# Antibody Fv variants against small ribosomal subunit protein bS6

The target was small ribosomal subunit protein bS6 from Chloroflexota.

Target sequence: MNGANERQYELVYILRPQLDEAGINSFDARLCEAITAQGGHDIATELWGKRTLAYPINRQYEGYYILHRFQMPPTGTEEVERLLRYSEDVMRFLLMRRDE

Starting Fv, numbered sequentially along each chain: VH: QVQLVQSGAEVKKPGASVKVSCKASGYISTNLVIHWVRQAPGQGLEWVGWIDIYEDKQFYAQKFRGRVTMTRDTSISTAYMELSRLRSDDTAVYYCARINDDYDYSAFEYWGRGTLVTVSS VL: QAVLTQPPSVSGAPGQRVTISCTGSSSENSYFEDVHWYQQLPGTAPKLLIYGDNKRASGVPDRFSGSKSGTSASLAITGLQAEDEADYYCQSLDLSANVIVFGGGTQLTVL

This is the structural model for those sequences.
């Protein structure tokens, strides 16, 4: 796809601290598959690790932070956000558009 | 229904410490987290950090780490913020504030009236 | 540290419309969430006006509205009244730094 109908996105999301490595990797794989299914590609991942929240959510003071950078048609954002919103493991997320 | 009642104004000399209190009243659904925000005269709002009164956990903004200590007294639902090694630029109104626990947003719905701390020689 | 930039002052005549902008720093390391807006009358604590970019807090008249597009948020006040003369602050959460950030504030003058 040429860039006319694709946008640059960054996604930060926070997983509950009780997940083990397998649970984190399993959810992240599902998320990346959902991004790809929406036409997302060139997914770059940064693992920010376990970090203290800016304020507690549901008595949780920490969470696992993951950043993805990718390109995707803007029509895919609703489905990606729906996956994150309805997951019990996701404490918080932010999907941002970064293109010029 | 939710109220945050703060201690009275303080005048301090440079190098001293000050301890401001914030008593919370009203019903609390999951926790009691008190945020502190300060405002120097003629200046904007600056977030200091928070304390969870029931869990006795704290988080301080980087600028204040090493000088601020937040404590609490659970029996009277009160948070305290202590700022040490005071400088003249610590002169400010110190507000306590609270996020509405029913919302999934980091917005401060409840505010105390503020405590003026004046640091002068 | 990430910043939220507001114009230092705006003005308008009674009955007119004014807008106040709130722009996140352009740094790729800044990850601001929803924007919230506060009114601060002289000598008083801030009062929440708008939360979640565009939702009015309880008791706030519908002539106050918020919006966000990209890294910029806006507070609009229509039907400007003398009582609207106050300082206005935006605020957000920067997820990358795990800090709550306030804009520098905008002094609204009603002419």
């Amino acid at each position: 796809m040429n860039g006319a109908n694709e946008r640059q996105y960054e996604l930060v999301y926070i997983l509950r601290p009780q997940l083990d490595e397998a649970g984190i990797n399993s959810f992240d794989a599902r998320l990346c598959e959902a991004i790809t299914a929406q036409g997302g590609h060139d997914i770059a991942t940064e693992l920010w690790g376990k970090r203290t929240l800016a304020y507690p959510i549901n008595r949780q003071y920490e969470g696992y932070y993951i950043l993805h950078r990718f390109q995707m048609p803007p029509t895919g954002t609703e489905e990606v956000e729906r996956l994150l919103r309805y997951s019990e493991d996701v404490m918080r997320f932010l999907l941002m558009r970064r293109d010029e | 229904q939710v109220q945050l009642v703060q201690s009275g104004a303080e005048v301090k000399k440079p190098g001293a410490s000050v301890k401001v209190s914030c008593k919370a009243s009203g019903y609390i659904s999951t926790n009691l987290v008190i945020h502190w925000v300060r405002q120097a005269p003629g200046q904007g709002l600056e977030w200091v950090g928070w304390i969870d009164i029931y869990e006795d956990k704290q988080f301080y903004a980087q600028k204040f780490r090493g000088r601020v200590t937040m404590t609490r007294d659970t029996s009277i639902s009160t948070a305290y913020m202590e700022l040490s090694r005071l400088r003249s630029d610590d002169t400010a109104v110190y507000y306590c504030a609270r996020i509405n626990d029913d919302y999934d947003y980091s917005a401060f719905e409840y505010w105390g009236r503020g405590t003026l701390v004046t640091v002068s020689s | 540290q990430a910043v939220l930039t507001q114009p230092p002052s705006v003005s308008g005549a009674p009955g007119q419309r004014v807008t106040i902008s709130c722009t996140g720093s352009s740094s790729e390391n800044s990850y601001f969430e929803d924007v919230h807006w506060y009114q601060q009358l002289p000598g008083t604590a801030p009062k929440l006006l708008i939360y979640g970019d565009n939702k009015r807090a309880s008791g706030v008249p519908d002539r106050f509205s918020g919006s966000k597009s990209g890294t910029s948020a806006s507070l609009a006040i229509t039907g400007l009244q003398a009582e609207d003369e106050a300082d206005y602050y935006c605020q957000s959460l920067d997820l990358s730094a795990n800090v709550i950030v306030f804009g520098g504030g905008t002094q609204l003058t009603v002419l």

All structures and binding outcomes were computed predictions, without experimental support.

## Heavy-chain S106V

Heavy-chain Ser106 in CDR-H3, which rested against target Tyr55, was replaced with valine. Predicted binding was unaffected, and the starting design remained the incumbent. Valine kept the Tyr55 contact, suggesting that the serine hydroxyl was dispensable.

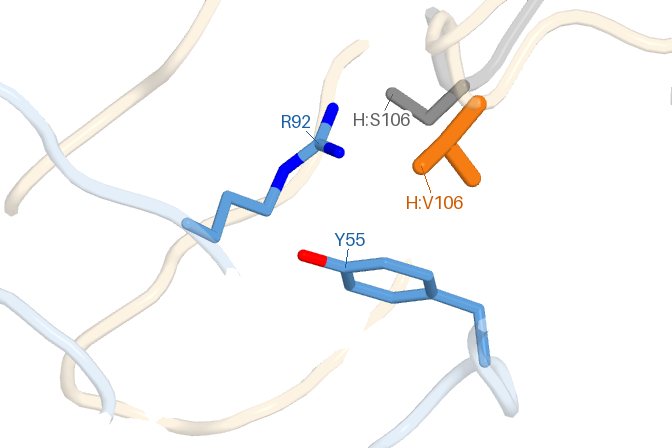
Heavy-chain S106V, with the old side chain in gray, the new one in orange, and target Tyr55 and Arg92 in blue. Dashes in these pictures mark polar contacts in a single prediction; some don't hold up in repeat predictions, and the text doesn't count them.

## Heavy-chain V33L and S106F

This variant enlarged heavy-chain Val33 in CDR-H1 and heavy-chain Ser106, which contacted target Pro56 and Tyr55, respectively. It was predicted to bind about as well as the incumbent and was not kept. Both contacts persisted, and the phenylalanine also reached target Arg92. Extra hydrophobic bulk appeared to be tolerated without net benefit.

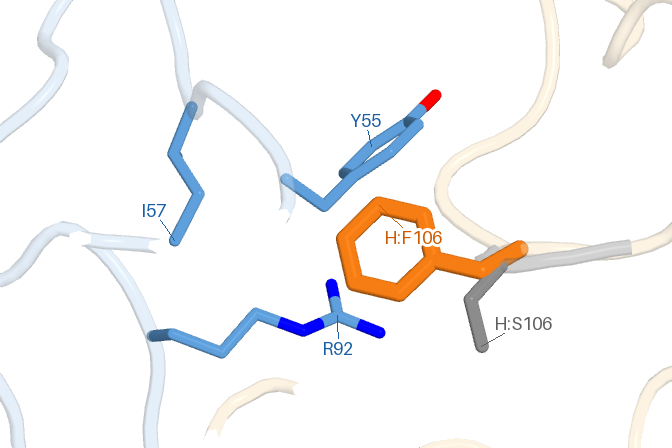
Heavy-chain S106F with target Tyr55, Ile57 and Arg92.

## Light-chain E28D

Light-chain Glu28 in CDR-L1, which grazed target Glu10 and Arg98, was shortened to aspartate. Next to the incumbent, the variant was modelled to bind equally well, and it was set aside. Aspartate preserved both the charge and the marginal contacts, probably leaving little to change.

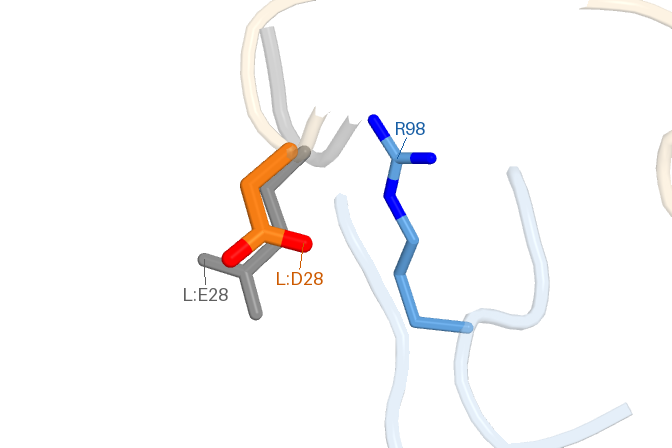
Light-chain E28D with target Arg98.

## Heavy-chain N31D and light-chain L93V

Heavy-chain Asn31 in CDR-H1, which scarcely reached target Arg59, became aspartate, while light-chain Leu93 in CDR-L3, which lay against target Ala54, became valine. The variant came out ahead in predicted binding and became the incumbent.

The aspartate formed a salt bridge with target Arg59, and the valine contacted target Tyr55, which also gained a hydrogen bond from light-chain Glu33. Charge pairing or a better fit around the tyrosine could have helped, but neither substitution was examined alone.

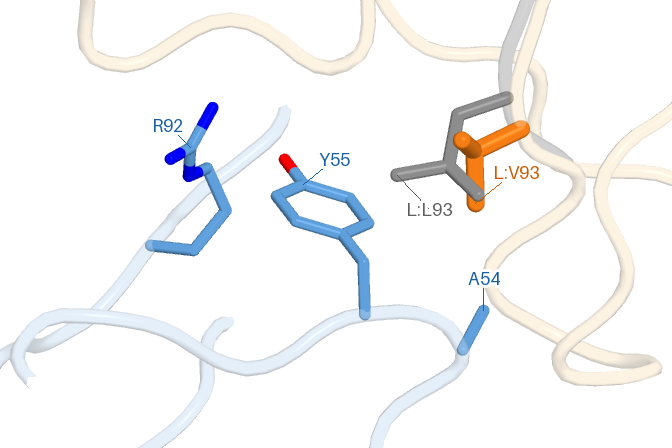
Light-chain L93V with target Ala54, Tyr55 and Arg92.

## Light-chain Y31L

Leucine replaced light-chain Tyr31 in CDR-L1, which hydrogen-bonded to target Glu10 and Arg69 and lay across target Glu10, Val12, Trp48, Leu67 and Met96. The effect was to reduce predicted binding, so tyrosine stayed. Leucine reached only target Glu10, Trp48 and Met96 and made neither hydrogen bond. The salt bridge from heavy-chain Asp31 also disappeared. This partly polar strand surface probably needed both the broad ring and its hydroxyl.

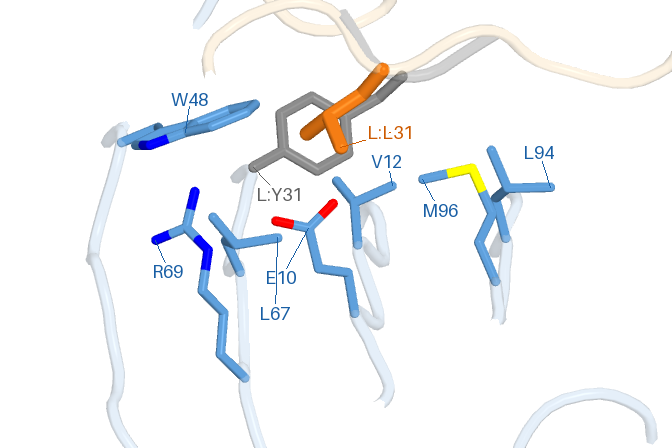
Light-chain Y31L with target Glu10, Val12, Trp48, Leu67, Arg69, Leu94 and Met96.

## Light-chain N98L

Here leucine was examined in place of light-chain Asn98 in CDR-L3, which hydrogen-bonded to target Tyr65 and the backbone of target Thr52. Predicted binding was diminished, and the incumbent stood. Leucine leaned on target Ala54 and Tyr65, but nonpolar contact apparently could not replace the amide's hydrogen bonds.

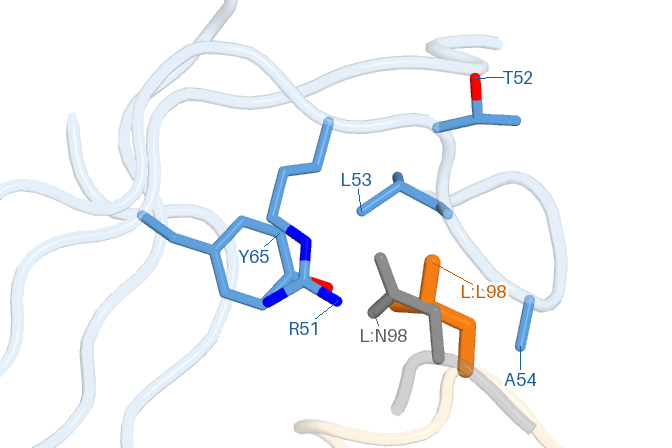
Light-chain N98L with target Arg51, Thr52, Leu53, Ala54 and Tyr65.

## Heavy-chain T30R and H35Q

In CDR-H1, arginine replaced heavy-chain Thr30, which hydrogen-bonded to target Arg59, and glutamine replaced heavy-chain His35, which brushed target Ala54 and Tyr55. Computed binding was about the same, and neither substitution was kept. The new side chains only skimmed target Arg59 and Tyr55, respectively. The lost hydrogen bond may have mattered little, although opposing effects could not be excluded.

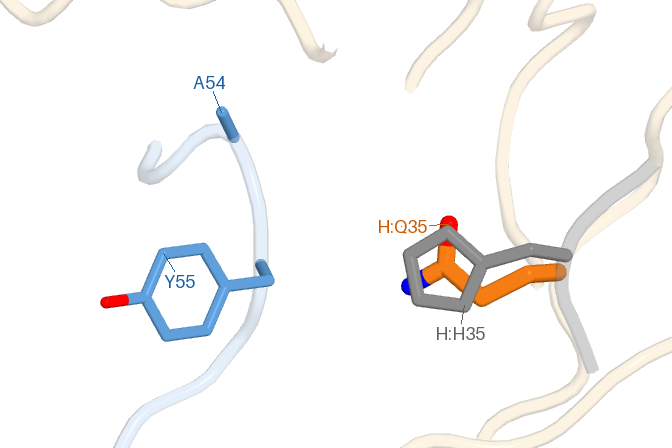
Heavy-chain H35Q with target Ala54 and Tyr55.

## Heavy-chain K57Y

Heavy-chain Lys57 in CDR-H2, which lay alongside target Tyr61, became tyrosine. The variant was predicted to bind as well as the incumbent, which was retained. The new ring met the same residue, suggesting that either an aliphatic stem or an aromatic surface could supply this contact.

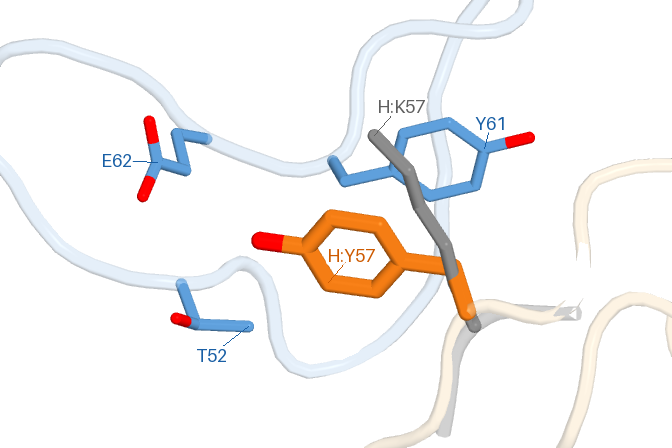
Heavy-chain K57Y with target Thr52, Tyr61 and Glu62.

## Light-chain A97W

Light-chain Ala97 in CDR-L3, in marginal contact with target Arg51, was enlarged to tryptophan. The variant fell behind the incumbent in predicted binding and was dropped. Tryptophan found no stable contact with the target, and the contacts alone did not explain the decline.

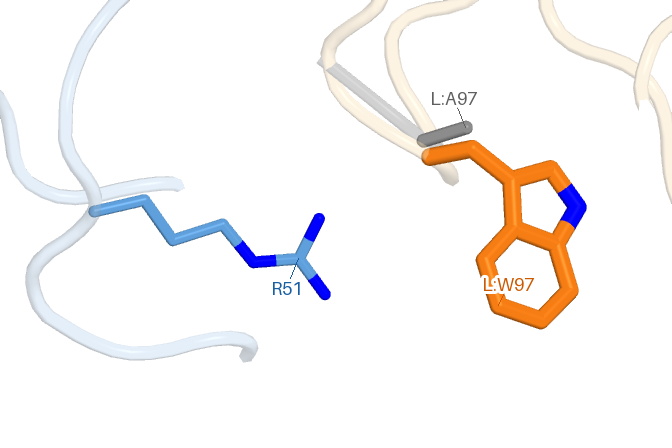
Light-chain A97W with target Arg51.

## Heavy-chain D52A

Heavy-chain Asp52 in CDR-H2, which pressed against target Tyr61 and hydrogen-bonded to it, was trimmed to alanine. This boosted predicted binding greatly, and the variant became the incumbent.

Alanine still touched target Tyr61, without the hydrogen bond. Heavy-chain Trp50 gained a hydrogen bond to the backbone of target Leu53, and heavy-chain His35 took over from it in contacting target Tyr55, although the heavy-chain Asp31 salt bridge was lost. Stripping water from a carboxylate is costly, so removing this one may have saved more than its hydrogen bond provided while letting the target loop settle.

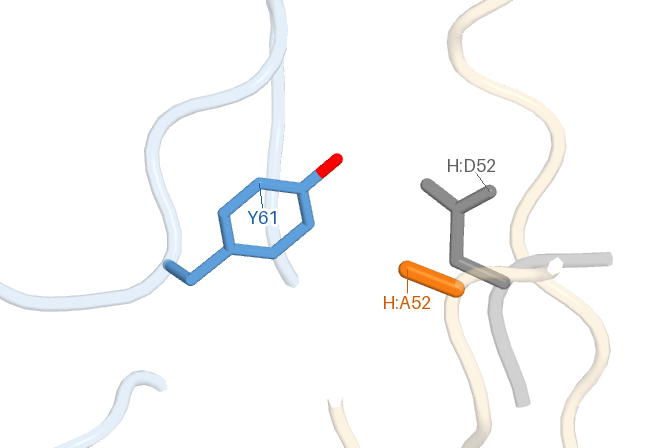
Heavy-chain D52A with target Tyr61.

## Heavy-chain Y105N

Asparagine was examined in place of heavy-chain Tyr105 in CDR-H3, which only grazed target Tyr55. Predicted binding was enhanced, and the substitution was carried forward. Asparagine itself made faint contact with target Tyr55 and Arg92. Elsewhere, heavy-chain framework residue Trp47 reached target Ala54, and light-chain Asn98 exchanged a hydrogen bond to the target Ala54 backbone for one to target Arg51. The benefit may therefore have been indirect, with removal of a bulky ring allowing other residues to adjust.

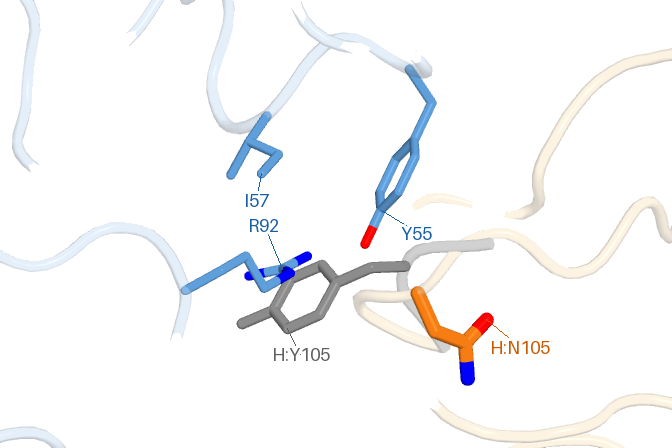
Heavy-chain Y105N with target Tyr55, Ile57 and Arg92.

## Heavy-chain S106K

Heavy-chain Ser106, still against target Tyr55, became lysine. This variant was modelled to bind worse and was discarded. Lysine kept the contact but brought a positive charge close to target Arg92, which lost its salt bridge to heavy-chain Asp104 and paired with light-chain Glu33. Since valine and phenylalanine had been tolerated in earlier variants, charge was a likelier cause than size.

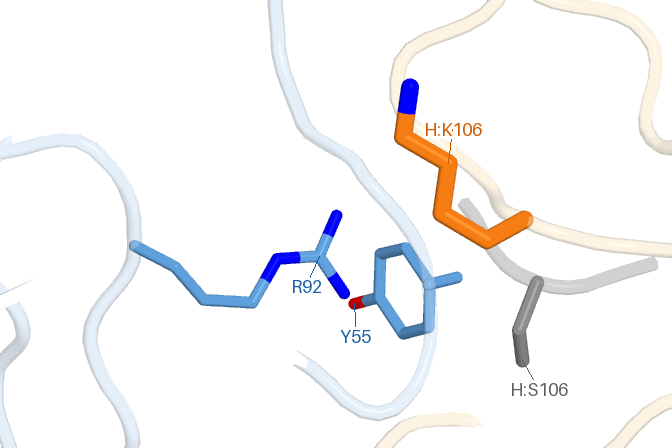
Heavy-chain S106K with target Tyr55 and Arg92.

## Heavy-chain V33K

Lysine replaced heavy-chain Val33, which sat against target Pro56. Relative to the incumbent, predicted binding was far worse, and valine was retained. Lysine touched target Pro56 and Tyr61, but heavy-chain Ala52 lost its contact with the latter, and heavy-chain Trp50 and Phe59 lost their interactions with target Leu53. Leucine had been accommodated, so a long, charged side chain probably disrupted a snug nonpolar site.

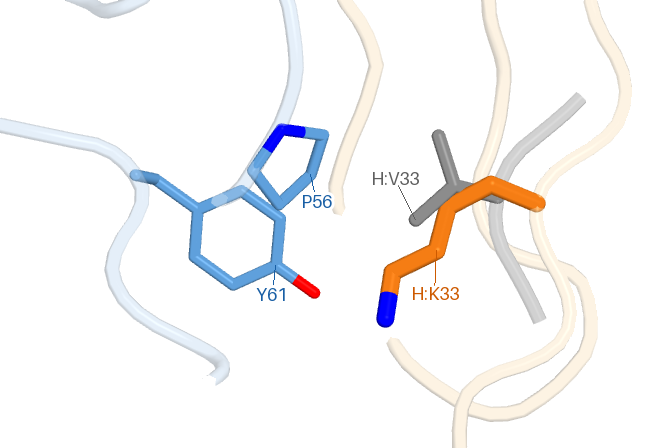
Heavy-chain V33K with target Pro56 and Tyr61.

## Light-chain S96R

Light-chain Ser96 in CDR-L3, which contacted target Trp48 and hydrogen-bonded through its own backbone to target Arg51, became arginine. The prediction placed the variant level with the incumbent, and it was not adopted. Arginine kept both interactions and formed a salt bridge with target Glu46, but it also approached target Arg69. Attraction and repulsion may have cancelled.

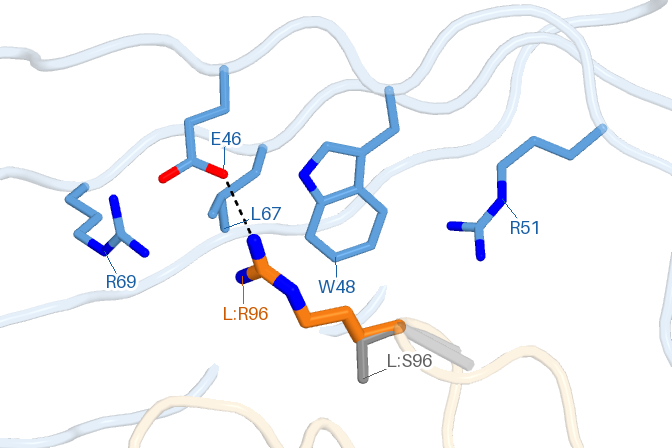
Light-chain S96R with target Glu46, Trp48, Arg51, Leu67 and Arg69.

## Light-chain F32L

Light-chain Phe32 in CDR-L1, which lightly brushed target Leu94, became leucine. This left predicted binding as it was, and the incumbent stood. Leucine was similarly peripheral, suggesting that the ring contributed little. Light-chain Tyr31 lost its hydrogen bond to target Arg69, and light-chain Leu95 its contact with target Val12, without evident cost.

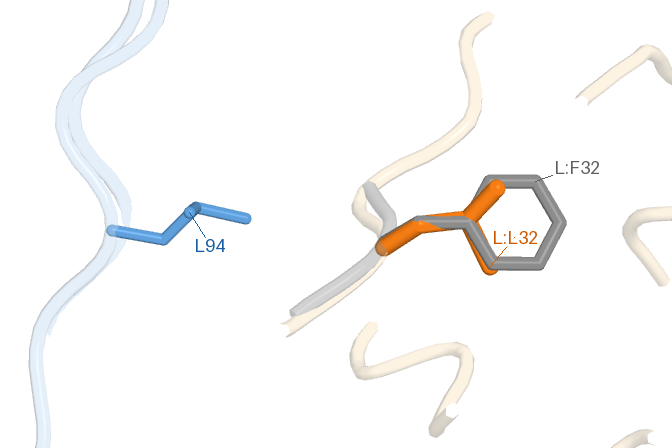
Light-chain F32L with target Leu94.

## Final design and target preferences

The best design combined heavy-chain N31D, D52A and Y105N with light-chain L93V. Its interface was confidently modelled, and it was predicted to bind far better than the start.

Final sequence: VH: QVQLVQSGAEVKKPGASVKVSCKASGYISTDLVIHWVRQAPGQGLEWVGWIAIYEDKQFYAQKFRGRVTMTRDTSISTAYMELSRLRSDDTAVYYCARINDDYDNSAFEYWGRGTLVTVSS VL: QAVLTQPPSVSGAPGQRVTISCTGSSSENSYFEDVHWYQQLPGTAPKLLIYGDNKRASGVPDRFSGSKSGTSASLAITGLQAEDEADYYCQSVDLSANVIVFGGGTQLTVL

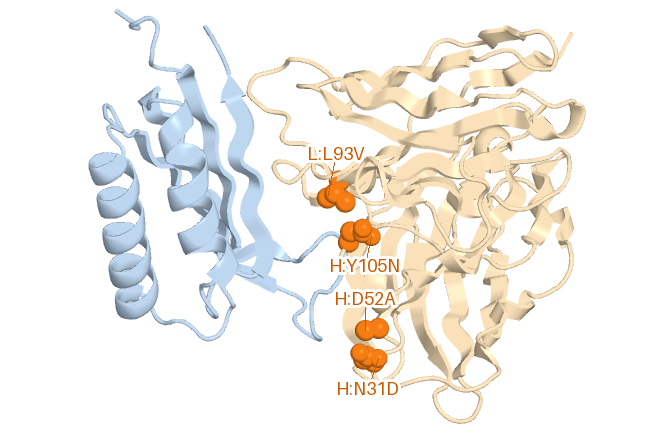
The final complex, with the target in pale blue, the binder in pale orange and the substituted side chains as orange spheres.

Around the target loop bearing Ala54, Tyr55, Pro56 and Tyr61, the predictions favored largely nonpolar contacts from heavy-chain Val33, Trp50, Ala52, Phe59 and Ile99 and light-chain Val93, with asparagine preferred over tyrosine at heavy-chain position 105. In the final model, heavy-chain Asp31 and Asp104 paired with target Arg59 and Arg92, although neither salt bridge was tested in isolation.

On the target strands, the predictions favored a hydroxyl-bearing aromatic ring at light-chain position 31 and a hydrogen-bonding amide at light-chain position 98. They disfavored leucine at either site, tryptophan at light-chain position 97, lysine at heavy-chain position 106 and, most strongly, the charges introduced by lysine at heavy-chain position 33 and aspartate at heavy-chain position 52.